# Fitting a nanobody to RNA polymerase subunit omega

The target, DNA-directed RNA polymerase subunit omega from Desulforapulum autotrophicum: MARVTIEDCLKNVPSRFALVHMAALRVRQLREGADLLIKPSKNEDAVIALREIAANRIVLKNKSDKKG

The starting nanobody: EVQLVESGGGLVQPGGSLRLSCAASGRPISDYDMAWFRQAPGQEREFVAGIYAGSDNTLYADSVRGRFTNSRDNSKNTLYLQMNSLRAEDTAVYYCAARPPPPGLFVLNVRGYNYWGQGTLVTVSS

Here is the predicted structure of the unmutated complex.
């Protein structure tokens, strides 16, 4: 599959702003050598991060407790 | 490095309750993002519940939300999973896992966890 869609990612994150934030954090981790959370691919780190988000492999941490 | 040992598994009737323990040694569990995973026969390990390093913030898979409670006792260096209203589909080997916490993100997939226990079997059957 060539592409992951923004709509696929938005199923797992609360907003487009949250998605951009998550992707940026994950891209940094990938550039620092973090293991992939999906099977290996030949894609740019940004595409990998979006695929991980779409596959529900990571979520944004909440800063405050007690939500639910 | 941290070493993890699960306990508390067993046979329980549907609707029953069970509490799993994950005793840690080597490092304080408050330093790690920690998670419970489970694996039913013929299935991949799946995320059940998590707890953030340095806080009591927890998260749960949709299939267990409202029935399972993840908690931590730092004085005993132990993570607990209280499982209520158990169902046959909860039958699995349950694993405790830990990873160093990256800023801002919690990992839901086995690929991201460095430290694992050997598992404890939970069987829900009448």
């Amino acid at each position: 599959m060539a592409r992951v869609t923004i709509e696929d990612c938005l199923k797992n994150v609360p907003s487009r702003f949250a998605l951009v934030h998550m992707a940026a954090l994950r891209v940094r981790q990938l550039r620092e050598g973090a293991d992939l959370l999906i099977k290996p691919s030949k894609n740019e780190d940004a595409v990998i991060a979006l695929r991980e988000i779409a596959a529900n492999r990571i979520v944004l941490k909440n800063k405050s407790d007690k939500k639910g | 490095e941290v070493q993890l040992v699960e306990s508390g598994g067993g046979l329980v009737q549907p609707g029953g309750s069970l509490r799993l323990s994950c005793a840690a040694s080597g490092r304080p569990i408050s330093d790690y993002d920690m998670a419970w995973f489970r694996q039913a026969p013929g299935q991949e390990r799946e995320f059940v519940a998590g707890i953030y390093a340095g806080s009591d913030n927890t998260l749960y898979a949709d299939s267990v939300r409202g029935r399972f409670t993840n908690s931590r006792d730092n004085s005993k260096n132990t993570l607990y999973l209280q499982m209520n209203s158990l169902r046959a589909e909860d039958t699995a080997v349950y694993y405790c896992a830990a990873r160093p916490p990256p800023p801002g993100l919690f990992v839901l997939n086995v690929r991201g966890y460095n430290y694992w226990g050997q598992g404890t079997l939970v069987t829900v059957s009448s």

The target site spans a helix (Met22, Leu25, Arg26, Gln29), a short strand (Ile58 to Leu60) and loops bearing Leu37, Ile38, Arg57 and Lys61. The nanobody meets it mainly through its CDR3 loop. Numbering is sequential along each chain.

All structures here are computed, and the binding verdicts derive from them rather than from measurement. Each round alters the working design, the best so far, and only improvements carry forward.

## CDR3 against the strand and helix

Problem 1: Binder Phe106 hydrogen-bonds backbone to backbone with target Val59 and rests against Lys61, while binder Asn109 touches target Arg57. Categorise F106K/N109K: affinity-enhancing, affinity-reducing or affinity-neutral.

Solution: Predicted to be strongly affinity-reducing. No reliable pose emerges, perhaps because target Arg57 and Lys61 repel the added lysines.

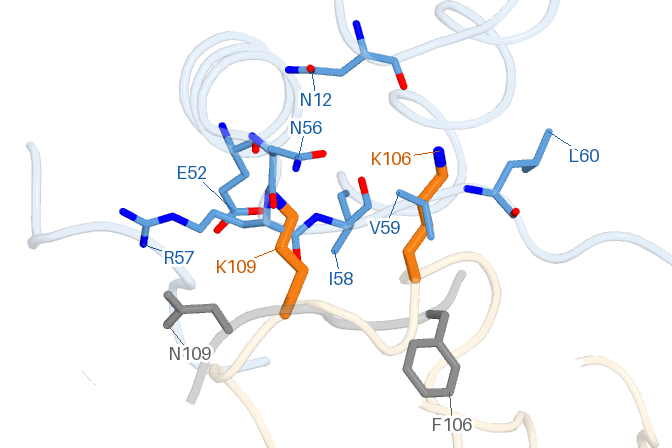
F106K/N109K overlaid on the earlier pose near target Arg57 and Val59, with old side chains gray, new ones orange and target residues blue. Only one of the repeated predictions is pictured each time, with dashes for its possible hydrogen bonds; some don't hold up in repeat predictions, and the text doesn't count them.

Problem 2: Binder Leu108 lies against target Asn56, Arg57 and Val59, pairing backbones with Arg57. Characterise the effect of L108I.

Solution: Neutral: predicted binding is about the same. Isoleucine keeps those contacts, probably because it is similarly large and hydrophobic.

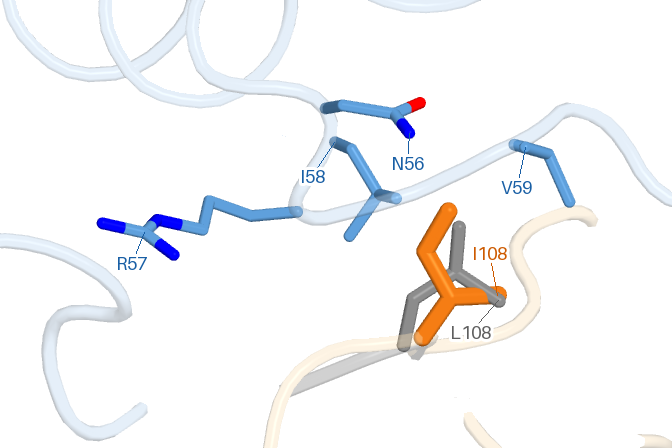
L108I beside target Asn56, Arg57 and Val59.

Problem 3: Binder Leu105 nestles among target Met22, Leu25, Arg26 and Leu60. Is L105V an upgrade?

Solution: No, a predicted downgrade, despite new bonds elsewhere to target Asp65. Valine only grazes the patch and seems too short to fill it.

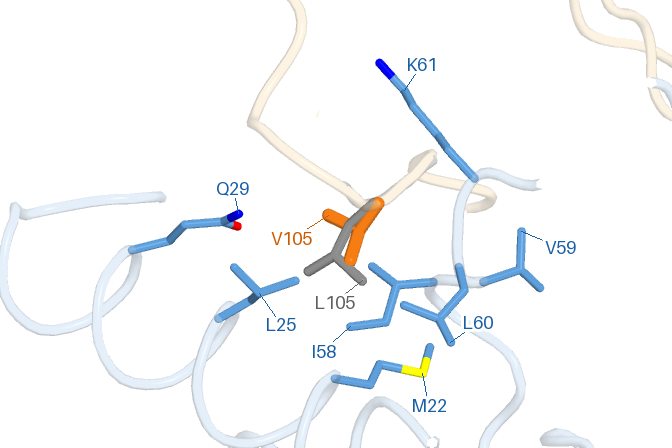
L105V among target Met22, Leu25 and Leu60.

Problem 4: Binder Pro101 and Pro102 both brush target Lys61, and the second also grazes target Gln29. What is the expected outcome of P101A/P102N?

Solution: Improved predicted binding, so both swaps enter the working design. Binder Ala101 remains peripheral, while Asn102 hydrogen-bonds to target Gln29 and, through its backbone, to Lys61. These bonds may explain the gain, though neither swap is tested alone.

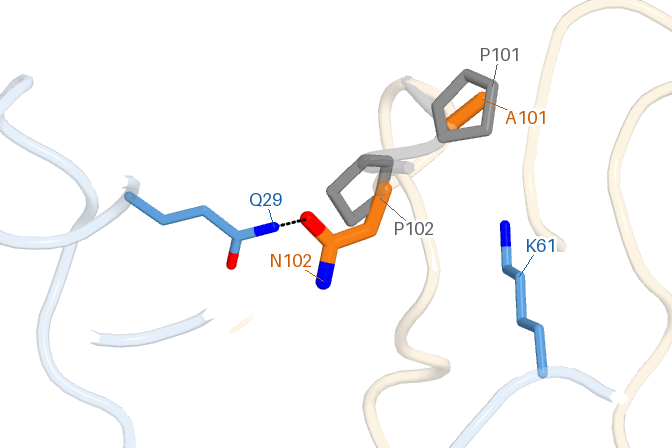
P101A/P102N beside target Gln29 and Lys61.

Problem 5: Binder Phe106 meets target Val59 and Lys61, while binder Gly112 skims target Leu37. Is F106W/G112V neutral for binding?

Solution: No, it is predicted to be highly detrimental. The complex has no convincing arrangement, possibly owing to extra bulk at either position.

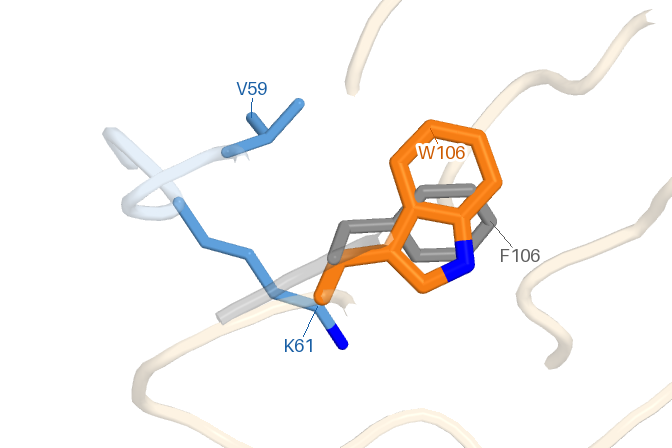
F106W beside target Val59 and Lys61.

Problem 6: Binder Leu108 covers target Asn56, Arg57 and Val59, and binder Asn109 adjoins target Arg57. Should L108V/N109K enhance or reduce affinity?

Solution: It is expected to reduce it sharply. Valine keeps the backbone bond but loses target Asn56, while lysine touches Asn56 and Arg57. Thinner packing and neighbouring positive charges could both contribute.

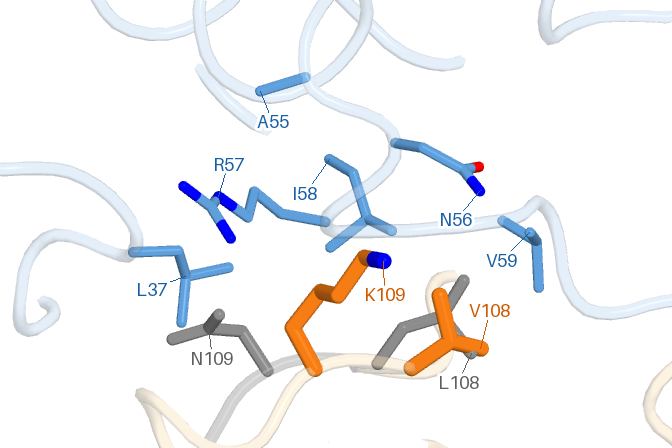
L108V/N109K near target Asn56, Arg57 and Val59.

Problem 7: Binder Leu105 fills the patch around target Leu25, and binder Leu108 covers target Asn56, Arg57 and Val59. How would you categorise L105T/L108V?

Solution: Strongly affinity-reducing in the prediction. Threonine hydrogen-bonds to target Gln29 but packs only against Leu25, and valine again loses Asn56. The new bond apparently cannot repay shrinking both leucines.

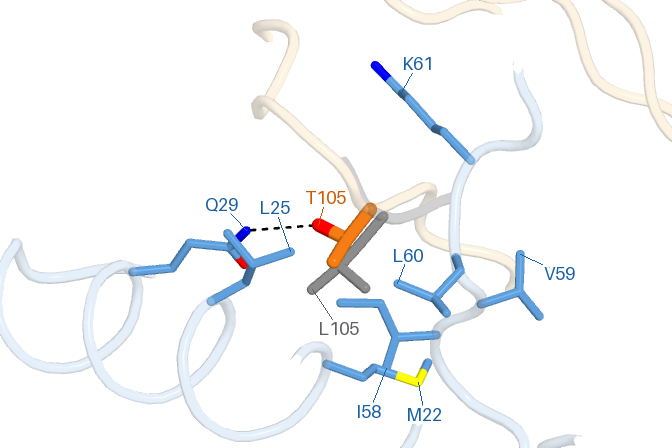
L105T near target Met22, Leu25 and Gln29.

Problem 8: Binder Asn102 bonds to target Gln29 and Lys61, while binder Asn109 touches target Arg57. Characterise the effect of N102Y/N109W.

Solution: Unfavourable: modelled binding suffers. Tyrosine trades the hydrogen bond to target Gln29 for packing against Gln29 and Ala34. Tryptophan meets target Leu37 and Arg57, possibly displacing binder Arg111, which loses target Leu37 and Ile38.

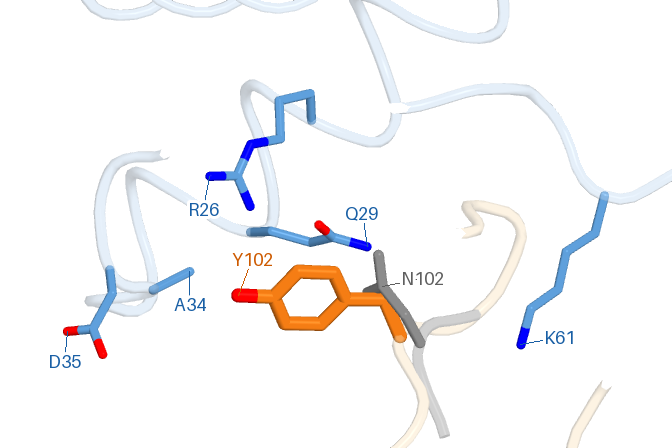
N102Y near target Gln29, Ala34 and Lys61.

Problem 9: Binder Phe106 pairs with the backbone of target Val59 and leans on Lys61. Is F106W alone an upgrade?

Solution: No, a large predicted downgrade, without a dependable pose. The bigger ring may not fit, and this swap could account for round 5 by itself.

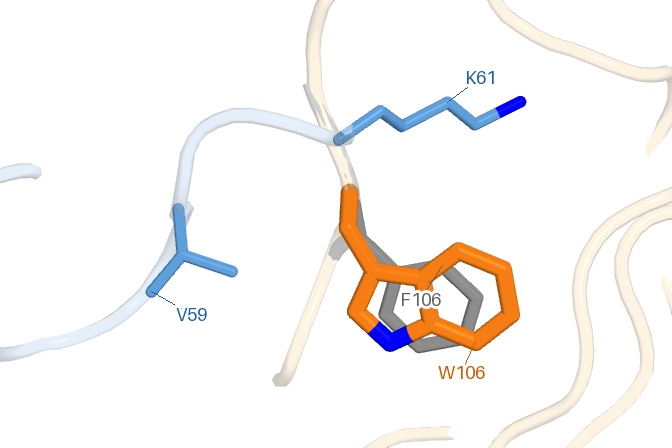
F106W with target Val59 and Lys61.

## Around target Lys61 and Gln29

Problem 10: Binder Asn57, in CDR2, hydrogen-bonds to the backbone of target Asn62, while binder Ala101 brushes target Lys61. What is the expected outcome of N57K/A101V?

Solution: Predicted binding is essentially unchanged. Lysine lies along target Asn62 and Ser64 and forms a salt bridge with Asp65, perhaps just offsetting the lost hydrogen bond. Valine stays peripheral.

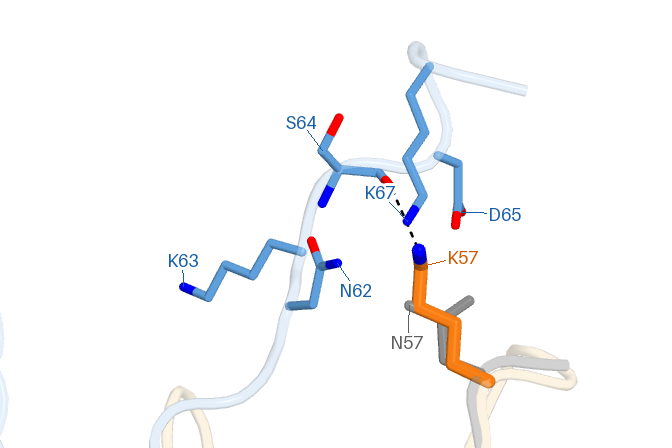
N57K near target Asn62, Ser64 and Asp65.

Problem 11: Binder Asp33, in CDR1, forms a salt bridge with target Lys61. Is D33H a neutral change?

Solution: No, it is computed to be severely detrimental, leaving no trustworthy pose. Histidine lacks the negative charge that probably holds this lysine in place.

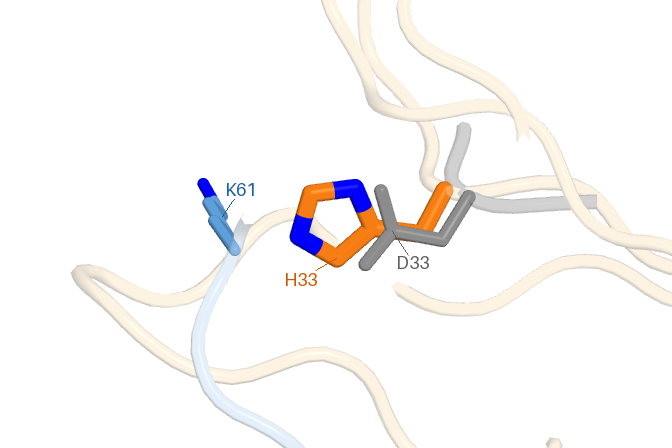
D33H beside target Lys61.

Problem 12: Binder Pro103 hydrogen-bonds through its backbone to target Gln29. Should P103K enhance or reduce affinity?

Solution: It is expected to do neither. Lysine keeps the bond, presumably because that contact needs no particular side chain.

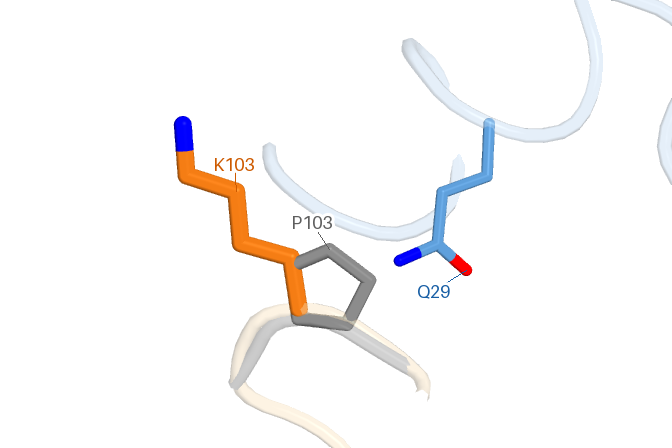
P103K beside target Gln29.

Problem 13: Binder Asn57 and Gly104 bond to the backbones of target Asn62 and Lys61, respectively. Categorise the effect of N57G/G104Y.

Solution: Predicted to be affinity-reducing. The new glycine makes no lasting contact. Tyrosine keeps the backbone bond and reaches target Leu25, but binder Asn102 and Pro103 lose their bonds to target Gln29, suggesting a shifted loop.

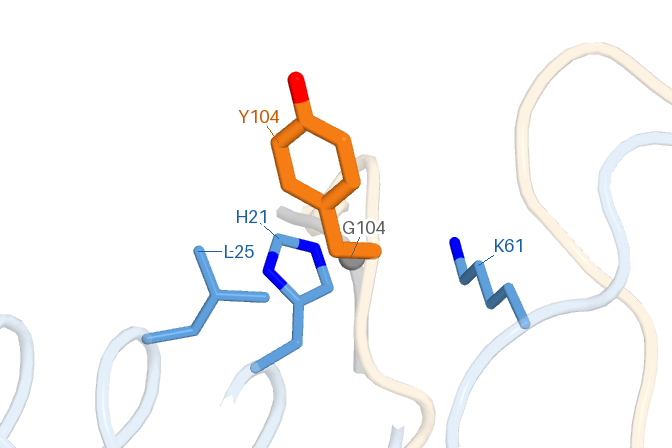
G104Y near target His21, Leu25 and Lys61.

## The flanking loops and the strand between them

Problem 14: Binder Asn57 bonds to target Asn62, while binder Gly112 just reaches target Leu37. Characterise the effect of N57L/G112H.

Solution: Very unfavourable: predicted binding suffers badly. With no credible pose, contacts cannot explain why. Round 5 also replaces binder Gly112, but neither round isolates it.

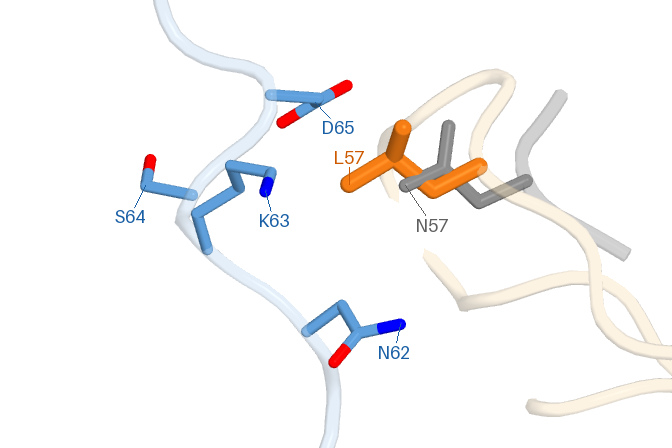
N57L near target Asn62, Ser64 and Asp65.

Problem 15: Binder Val107 sits against target Leu37. Is V107I an upgrade?

Solution: Yes, a predicted upgrade, and it joins the working design. Isoleucine keeps that contact, while binder Leu108 gains target Ile58. The extra carbon may seat this hydrophobic stretch more snugly.

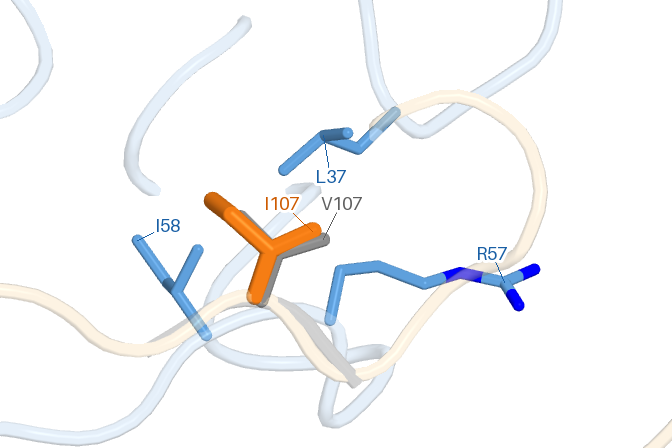
V107I near target Leu37, Arg57 and Ile58.

Problem 16: Binder Ala101 grazes target Lys61, and binder Arg111 lies across target Leu37 and Ile38. What is the expected outcome of A101P/R111Y?

Solution: Diminished predicted binding. Proline remains peripheral, and tyrosine merely skims target Asp35 and Leu36. Losing arginine's packing is a plausible cause, although proline could also constrain the loop.

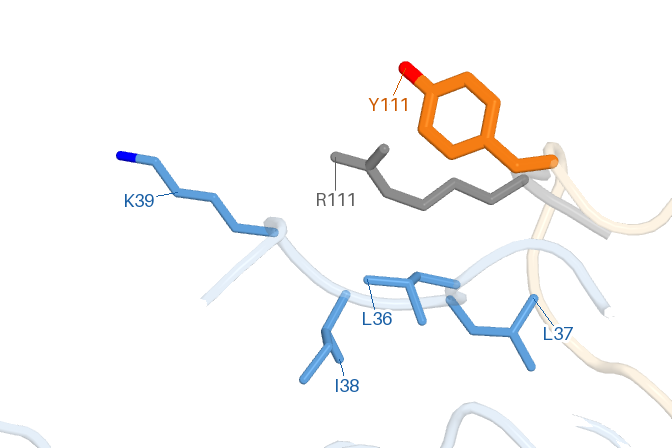
R111Y near target Leu36, Leu37 and Ile38.

Problem 17: Binder Asn102 hydrogen-bonds to target Gln29 and, through its backbone, to Lys61. Is N102T neutral?

Solution: No, it is predicted to be detrimental. Threonine keeps the backbone bond but only rests against target Gln29, which also loses its bond to binder Pro103. Asparagine's reach and amide geometry seem to matter.

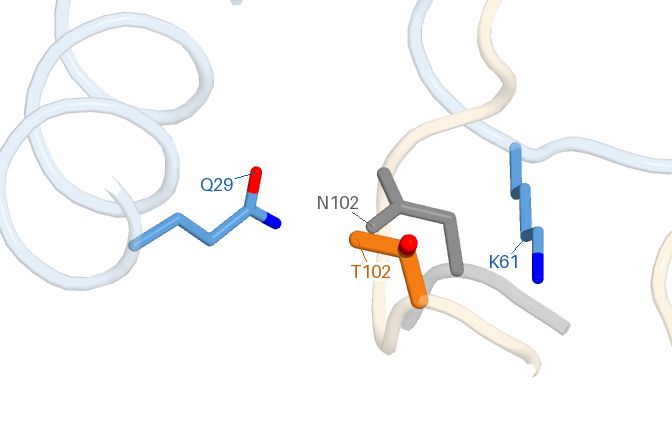
N102T beside target Gln29 and Lys61.

Problem 18: Binder Tyr52, in CDR2, and Phe106 both press against target Lys61, bonding to the backbones of target Asn62 and Val59, respectively. Should Y52S/F106V enhance or reduce affinity?

Solution: It is expected to reduce it greatly. Both replacements still touch target Lys61, but the Asn62 bond disappears. Binder Pro103 also loses its bond to target Gln29, and binder Arg111 loses target Ile38. Removing both rings may loosen the whole interface.

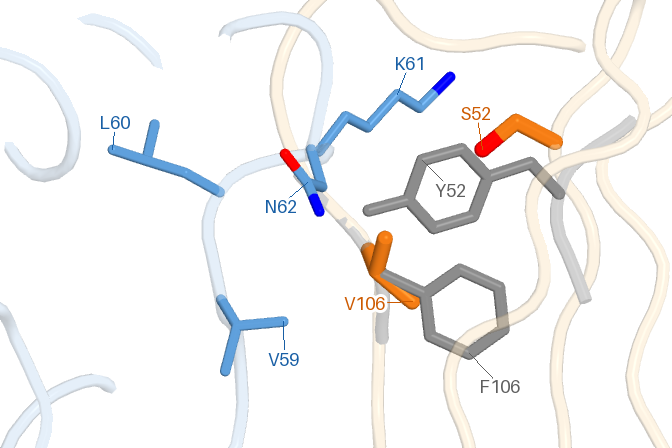
Y52S/F106V near target Val59, Lys61 and Asn62.

## The whole interface

The best design, from round 15, carries P101A/P102N/V107I. Its predicted binding is far better than the starting nanobody's, with moderate confidence in the modelled interface.

Its sequence: EVQLVESGGGLVQPGGSLRLSCAASGRPISDYDMAWFRQAPGQEREFVAGIYAGSDNTLYADSVRGRFTNSRDNSKNTLYLQMNSLRAEDTAVYYCAARPANPGLFILNVRGYNYWGQGTLVTVSS

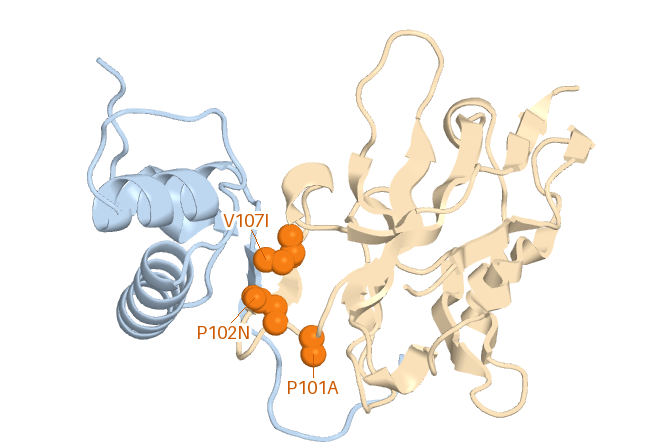
The final complex, with the target pale blue, the binder pale orange and the P101A/P102N/V107I side chains as orange spheres.

The predictions favour a CDR3 whose backbone, at positions 104, 106 and 108, pairs with target Lys61, Val59 and Arg57. Hydrophobic binder side chains support that pairing: leucine at 105 against the helix, isoleucine at 107 against target Leu37, and leucine or isoleucine at 108.

Around target Lys61, they favour the binder's acidic Asp33 and aromatic Tyr52 and Phe106. Binder Asn102 supplies an amide for target Gln29, and binder Arg111 covers target Leu37 and Ile38. Binder position 103 accepts proline or lysine.

The clearest changes to avoid in the binder are shortening Leu105, enlarging Phe106, removing Asp33's charge and giving up Asn102's amide. Adding lysine beside target Arg57 also looks unfavourable, though that evidence comes only from paired swaps.